Target, a DNA polymerase beta domain-containing protein from Candidatus Berkelbacteria (possibly a single domain of it): MVAESRGDLSMATKTILNPQIREEIKTYRDLLHQQGIKTEMIYVFGSQAIGKAKKWSDIDVGVISPNFSDDRQKERVKLMRLSQRINLAIEPHPFCPADFNNPYYPLAREVKKYGIKID

Starting design, a 79-residue minibinder: SEEEMRKFAEEGLDIVAKLLEGGASEEEKKEFRRAFLDAVDENFSDEEDREFLIRIGKRLFAILGFDFREGAEEEEENQ

Here is the predicted structure of the unmutated complex.
């Protein structure tokens, strides 16, 4: 059993996603694939997605794809247009693989350190 | 109300897409930011809805490269 004294019981949400959110992100991944965006990895991250009872809690989603290039503005528009069809609270964050490993990109470091990989 | 918020967010994203296609100036981007925030204030009265739409606005402003590239959070703290 996993129930140990991690001491903090710090929200019990440290690595567990709401099942409905997980299902929505899987739907989002499938939609991205249908639109020609290969997703090598998808993560849910950010503290705003945990412990919220509010209707509009943020869900930060990292999308790692070799299809992303220097034109990230247009890719972010495309990602948001698709995520808004599923859940407005989803905030997509595109990464190409090179940027995902870039030590000067604080967001990529956060995703790798604290993110929950989907699938 | 959720439908109204979704529609509002979609309209904002459409405007951002057009600004990117047209190579909008920094002044045009600032005008969009002001117009967006004014519209939130004018069309939505529920505090949770307004806070959420402001967060959506921050995402849109970041896409334009205005708020998230440098000092974006500082401008948000102006209020």
């Amino acid at each position: 059993m996993v129930a140990e004294s991690r001491g903090d019981l710090s929200m019990a949400t440290k690595t567990i996603l709401n099942p409905q959110i997980r299902e929505e992100i899987k739907t989002y991944r499938d939609l991205l694939h249908q639109q020609g965006i290969k997703t090598e990895m998808i993560y849910v991250f950010g503290s705003q997605a945990i412990g919220k009872a509010k209707k509009w809690s943020d869900i930060d989603v990292g999308v790692i794809s070799p299809n992303f290039s220097d034109d990230r503005q247009k890719e972010r528009v495309k990602l948001m247009r698709l995520s808004q069809r599923i859940n407005l609270a989803i905030e997509p964050h595109p990464f190409c693989p090179a940027d995902f490993n870039n030590p000067y990109y604080p967001l990529a470091r956060e995703v790798k350190k604290y993110g929950i990989k989907i699938d | 109300s959720e439908e109204e918020m979704r529609k509002f967010a979609e309209e904002g994203l459409d405007i951002v897409a057009k600004l990117l296609e047209g190579g909008a100036s920094e002044e045009e981007k600032k005008e969009f930011r002001r117009a967006f925030l004014d519209a939130v204030d004018e069309n939505f009265s529920d505090e949770e809805d307004r806070e959420f739409l402001i967060r959506i606005g921050k995402r849109l402003f970041a896409i334009l490269g205005f708020d998230f590239r440098e000092g974006a959070e500082e401008e948000e703290e102006n209020q």

The site on the target comprised a helical face (Q73, K74, R76, V77, M80, R81, Q84), strand residues I90 and E91, and loop residues W56, S57, D58, L88 and A89. The binder met it with helices 1 and 3. All structures and binding effects described here were computed, and none was measured.

## Design 1: positions 5 and 6

M5->T + R6->S was expected to hurt binding badly. In binder helix 1, M5 had rested against target W56, while R6 lay on L88 and hydrogen-bonded to the Q84 backbone. The shorter side chains may have lacked the reach, but no reliable complex emerged to show this.

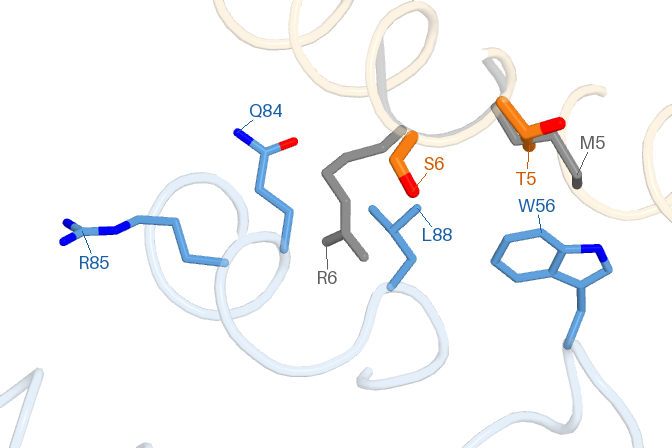
M5->T + R6->S near target W56, Q84, R85 and L88, with old side chains gray, new ones orange and target residues blue. Each close-up shows one of several predicted models, with close polar atoms joined by dashes; the text counts only contacts that most of the models share.

## Design 2: position 60

L60->I was predicted to hurt. The leucine in binder helix 3 had packed against target M80, which isoleucine only grazed. Branching closer to the backbone probably spoiled the fit, and a new salt bridge from binder E48 to target K55 did not compensate.

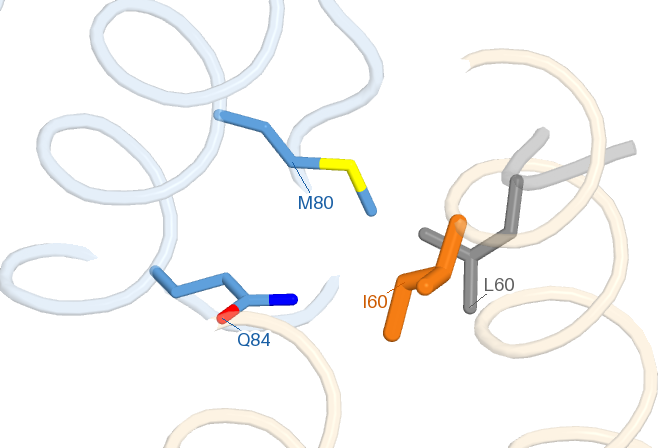
L60->I beside target M80 and Q84.

## Design 3: position 65

G65->D left predicted binding about the same and was not kept. This binder loop glycine had only brushed target Q73, and aspartate found no lasting partner.

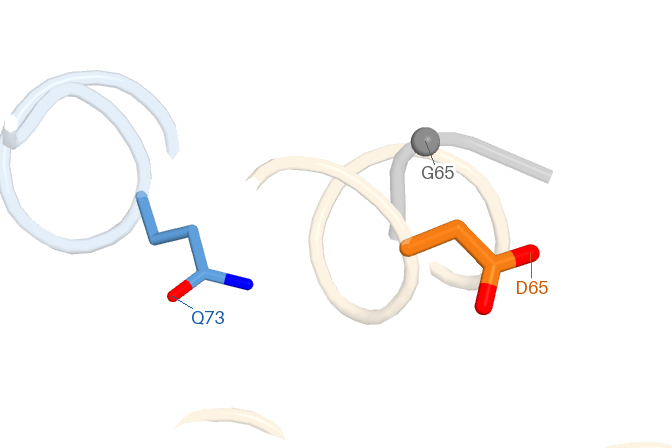
G65->D near target Q73.

## Design 4: positions 6 and 55

The model expected R6->E + R55->E to hurt. Binder E6 still touched target L88 but lost the hydrogen bond to the Q84 backbone. In helix 3, R55 had bonded to the target's W56 backbone and paired with D58, whereas E55 put a negative charge beside that aspartate, probably repelling it. Binder A9 gained contact with L88, while L60 lost M80. Either reversal could have contributed.

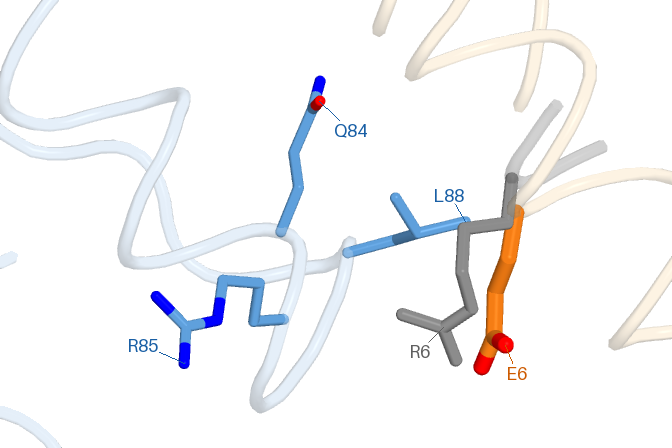
R6->E near target Q84, R85 and L88.

## Design 5: positions 10 and 14

E10->H + D14->W came with a large predicted loss of binding. In binder helix 1, E10 had hardly reached target Q84, but D14 had formed a salt bridge with R81, which tryptophan cannot do. That is a plausible cause, though the pair could not be separated and the complex was too uncertain to interpret.

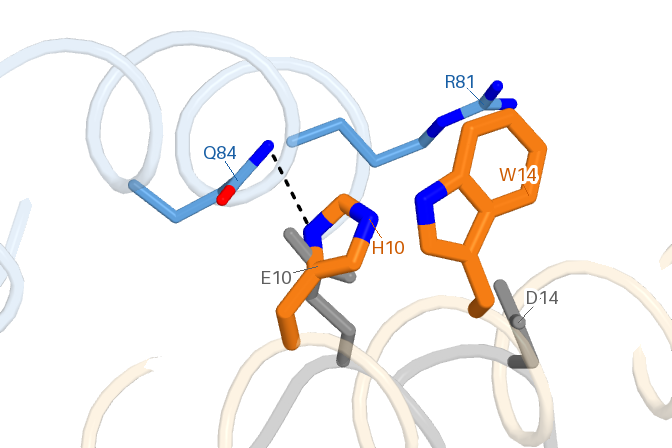
E10->H + D14->W near target R81 and Q84.

## Design 6: position 52

F52->M was expected to help, and this became the best design so far. The phenylalanine in binder helix 3 had contacted target W56, L88 and A89. Methionine kept L88 and A89, and binder I56 now reached L88 too, although binder E2 and M5 lost W56. A flexible hydrophobic chain may have let the helix settle more comfortably than a rigid ring did.

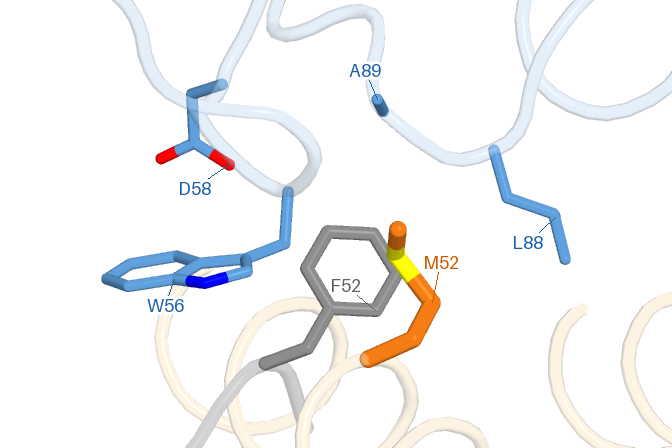
F52->M among target W56, D58, L88 and A89.

## Design 7: position 60

With F52->M in place, L60->H was predicted to hurt. Histidine only skimmed target M80 and Q84, where leucine had packed on M80. Together with the isoleucine result, this suggested that leucine's shape mattered as well as its hydrophobicity.

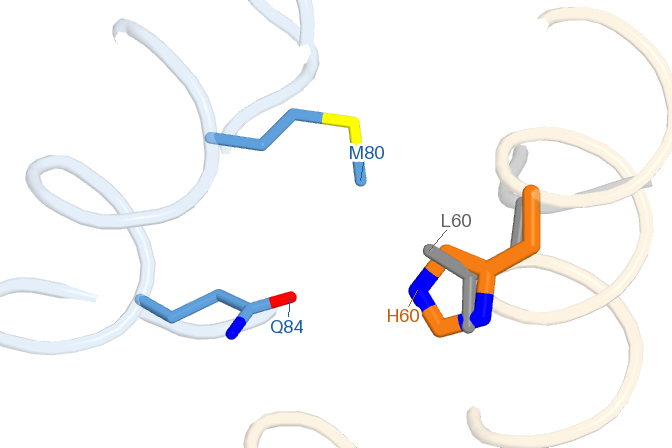
L60->H beside target M80 and Q84.

## Design 8: positions 20 and 59

L20->V + R59->M was expected to help, and both mutations were carried forward. In binder helix 1, valine preserved leucine's contact with target Q73. In helix 3, R59 had paired with target D58, packed on M80 and E91, and hydrogen-bonded to the backbone of L88, A89 and I90. Methionine replaced this polar network with packing against D58, M80, A89, I90 and E91. It may have filled the space without the cost of burying a charge, but the valine could share the credit.

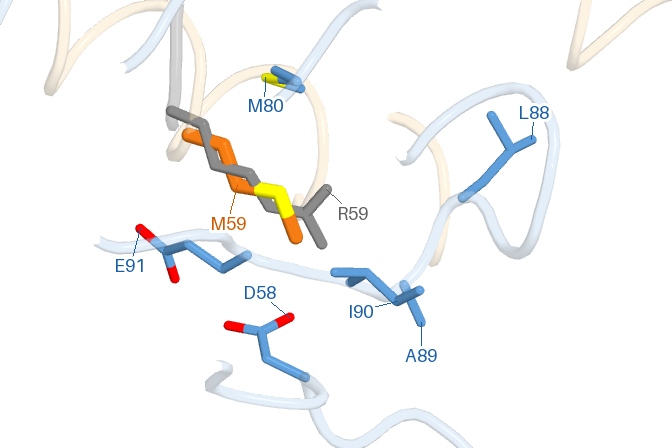
R59->M among target D58, M80, L88, A89, I90 and E91.

## Design 9: position 51

E51->P was expected neither to help nor to hurt, and was dropped. In binder helix 3, proline leaned on target W56, which glutamate had scarcely touched, and binder R55 gained packing on D58. The added contacts brought no evident benefit.

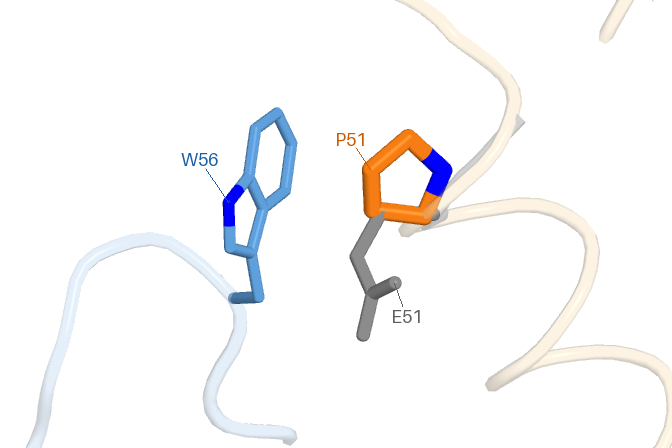
E51->P beside target W56.

## Design 10: positions 20 and 48

V20->A + E48->R hurt predicted binding. Binder A20 still contacted target Q73, and position 48 in helix 3 stayed against target W56. However, E48's salt bridge with target K55 gave way to neighbouring positive charges. Repulsion is a reasonable explanation, though the smaller alanine may also have mattered.

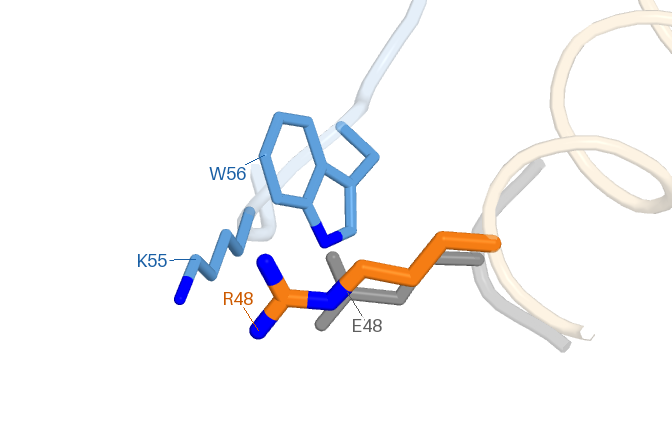
E48->R near target K55 and W56.

## Design 11: positions 59 and 66

M59->T + F66->L was expected to hurt severely. Binder T59 kept target M80 and hydrogen-bonded to E91, but lost the packing on D58, A89 and I90. Binder R55 also stopped packing on target W56. Threonine was probably too short for the space. Loop position 66 had no steady target contact with either side chain, though an effect on the binder's fold cannot be excluded.

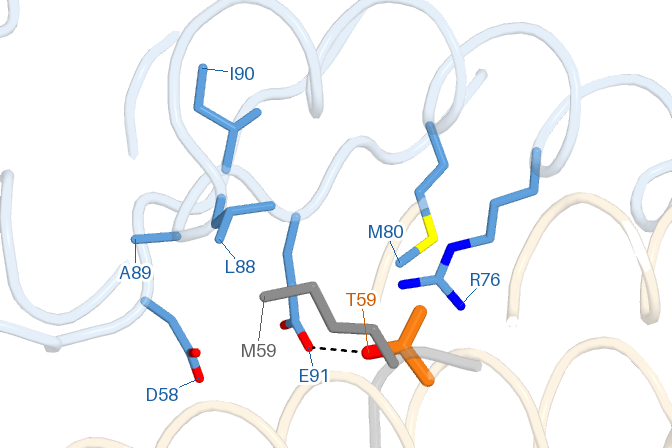
M59->T among target D58, R76, M80, L88, A89, I90 and E91.

## Design 12: positions 2 and 62

The prediction was that E2->G + A62->N would help, so both joined the best design so far. Binder position 2 held no stable target contact before or after. In helix 3, A62 had just grazed target R76, whereas asparagine donated a hydrogen bond to E91. An amide suits a carboxylate partner, making this the likelier source of the gain, although it was not tried alone.

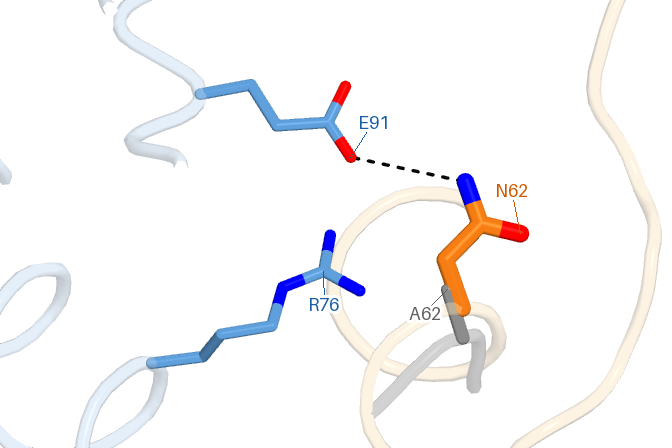
A62->N near target R76 and E91.

## Design 13: position 51

E51->Q made no real difference to predicted binding and was not retained. Binder Q51 packed on target W56, where glutamate now had no steady contact. As with proline, touching W56 from here seemed to add little.

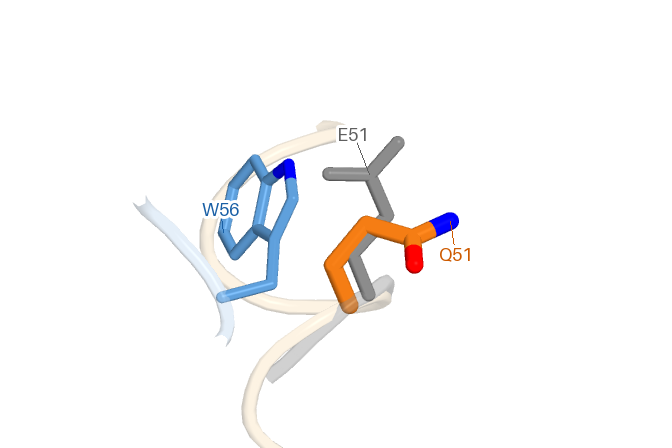
E51->Q beside target W56.

## Design 14: positions 23 and 48

G23->N + E48->D was predicted to hurt greatly, and yielded no trustworthy binding arrangement. Binder loop residue G23 had made no lasting target contact, and E48 by now only brushed target W56. Those contacts do not explain the result.

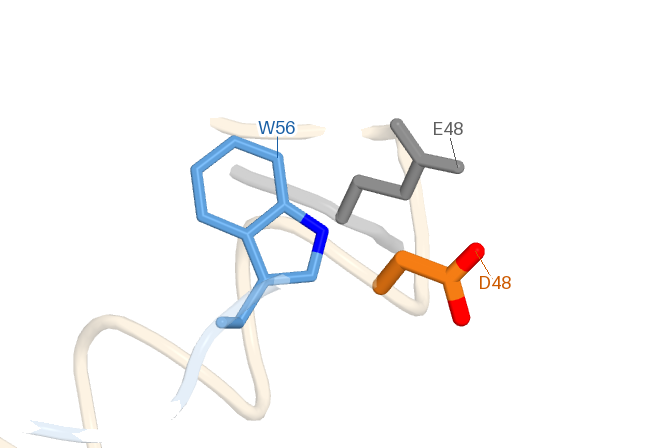
E48->D near target W56, with the variant laid onto the earlier design's pose.

## Design 15: positions 51 and 60

E51->Q + L60->H was expected to hurt. Binder Q51 made only faint contact with target W56, and H60 traded leucine's packing on M80 for glancing contact with M80 and Q84. Binder A9 lost its backbone hydrogen bond to Q84, L13 lost its packing there, and N62 let go of E91. Since E51->Q alone had been neutral, histidine was the likely cause.

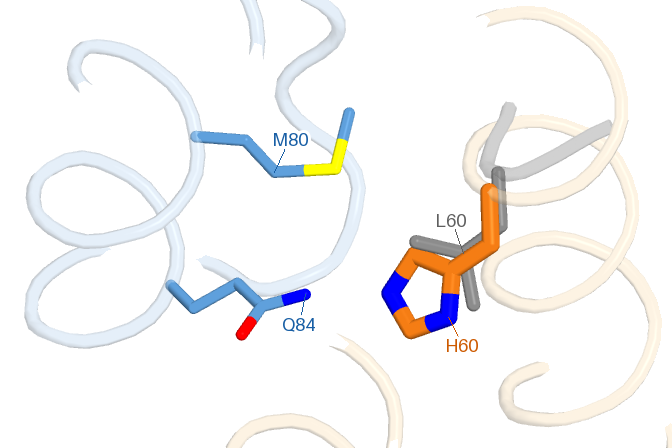
L60->H next to target M80 and Q84.

## Design 16: positions 10 and 60

For E10->D + L60->H, the expectation was that binding would be hurt. Binder E10 had barely reached target Q84, and aspartate gained a salt bridge with R81. Yet H60 again gave up close packing on M80, and binder A9 and L13 lost Q84. The new charge pair apparently could not offset the histidine.

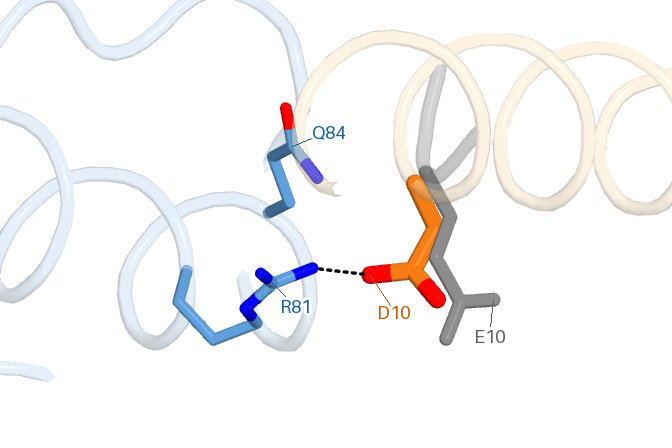
E10->D near target R81 and Q84.

## Design 17: positions 51 and 59

E51->Q + M59->K was predicted to hurt. Binder Q51 packed on target W56 as it had alone, which pointed to the lysine. K59 kept packing on D58, M80 and E91, paired with D58 and bonded to the L88 and A89 backbone, but lost methionine's packing on A89 and I90. Binder N62 switched its hydrogen bond from E91 to R76, and A9 lost its bond to Q84. As with arginine, the polar bonds may not have repaid the cost of burying a charge.

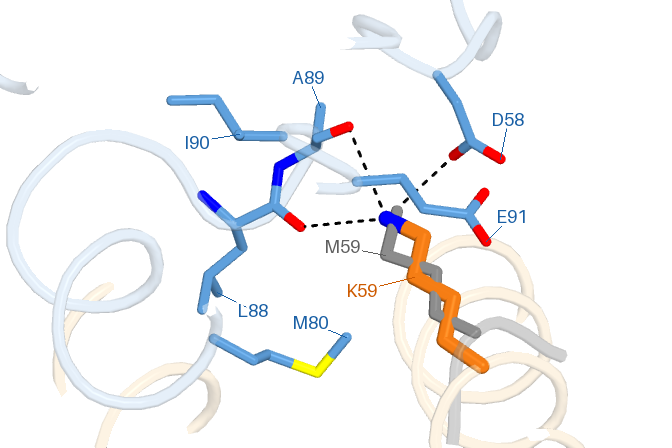
M59->K among target D58, M80, L88, A89, I90 and E91.

## What the target wants

The best overall was design 12, carrying E2->G + L20->V + F52->M + R59->M + A62->N. Its modelled interface was confident, and it was expected to bind far better than the start.

Final sequence: SGEEMRKFAEEGLDIVAKLVEGGASEEEKKEFRRAFLDAVDENFSDEEDREMLIRIGKMLFNILGFDFREGAEEEEENQ

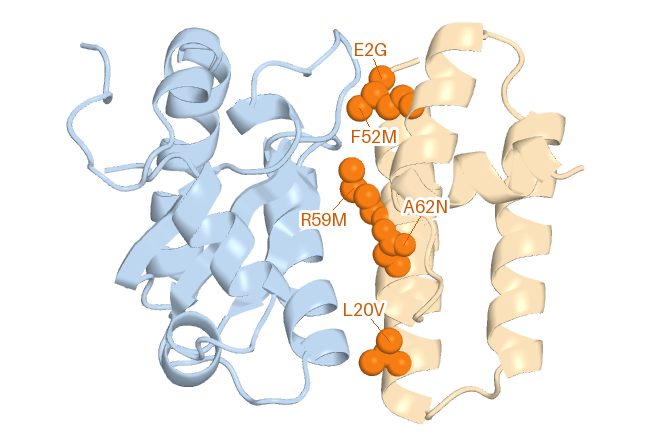
The final complex, with the target pale blue, the binder pale orange and side chains that differ from the start as orange spheres.

The predictions favored a hydrophobic centre around target M80. Binder position 60 did best as leucine, and 59 as methionine, long and uncharged, reaching from D58 to the I90 and E91 strand. Binder L13, V20 and I63 covered the target helix, although L13 and I63 were never varied. Methionine beat phenylalanine at 52 and lay against target W56 in the final model, while binder I56 and R6 covered L88.

Around that centre, the favored design had polar partners: binder D14 for target R81, N62 for E91, R55 for the W56 backbone, and the A9 backbone for Q84. Support for these came from paired mutations or the structure alone. Positions 51 and 65 tolerated the changes tried, without gain.

The predictions argued against isoleucine or histidine at 60 and, less directly, against a short or charged residue at 59. They also cautioned against shortening M5 and R6 together, replacing D14 with a bulky aromatic, or placing like charges beside target D58 or K55.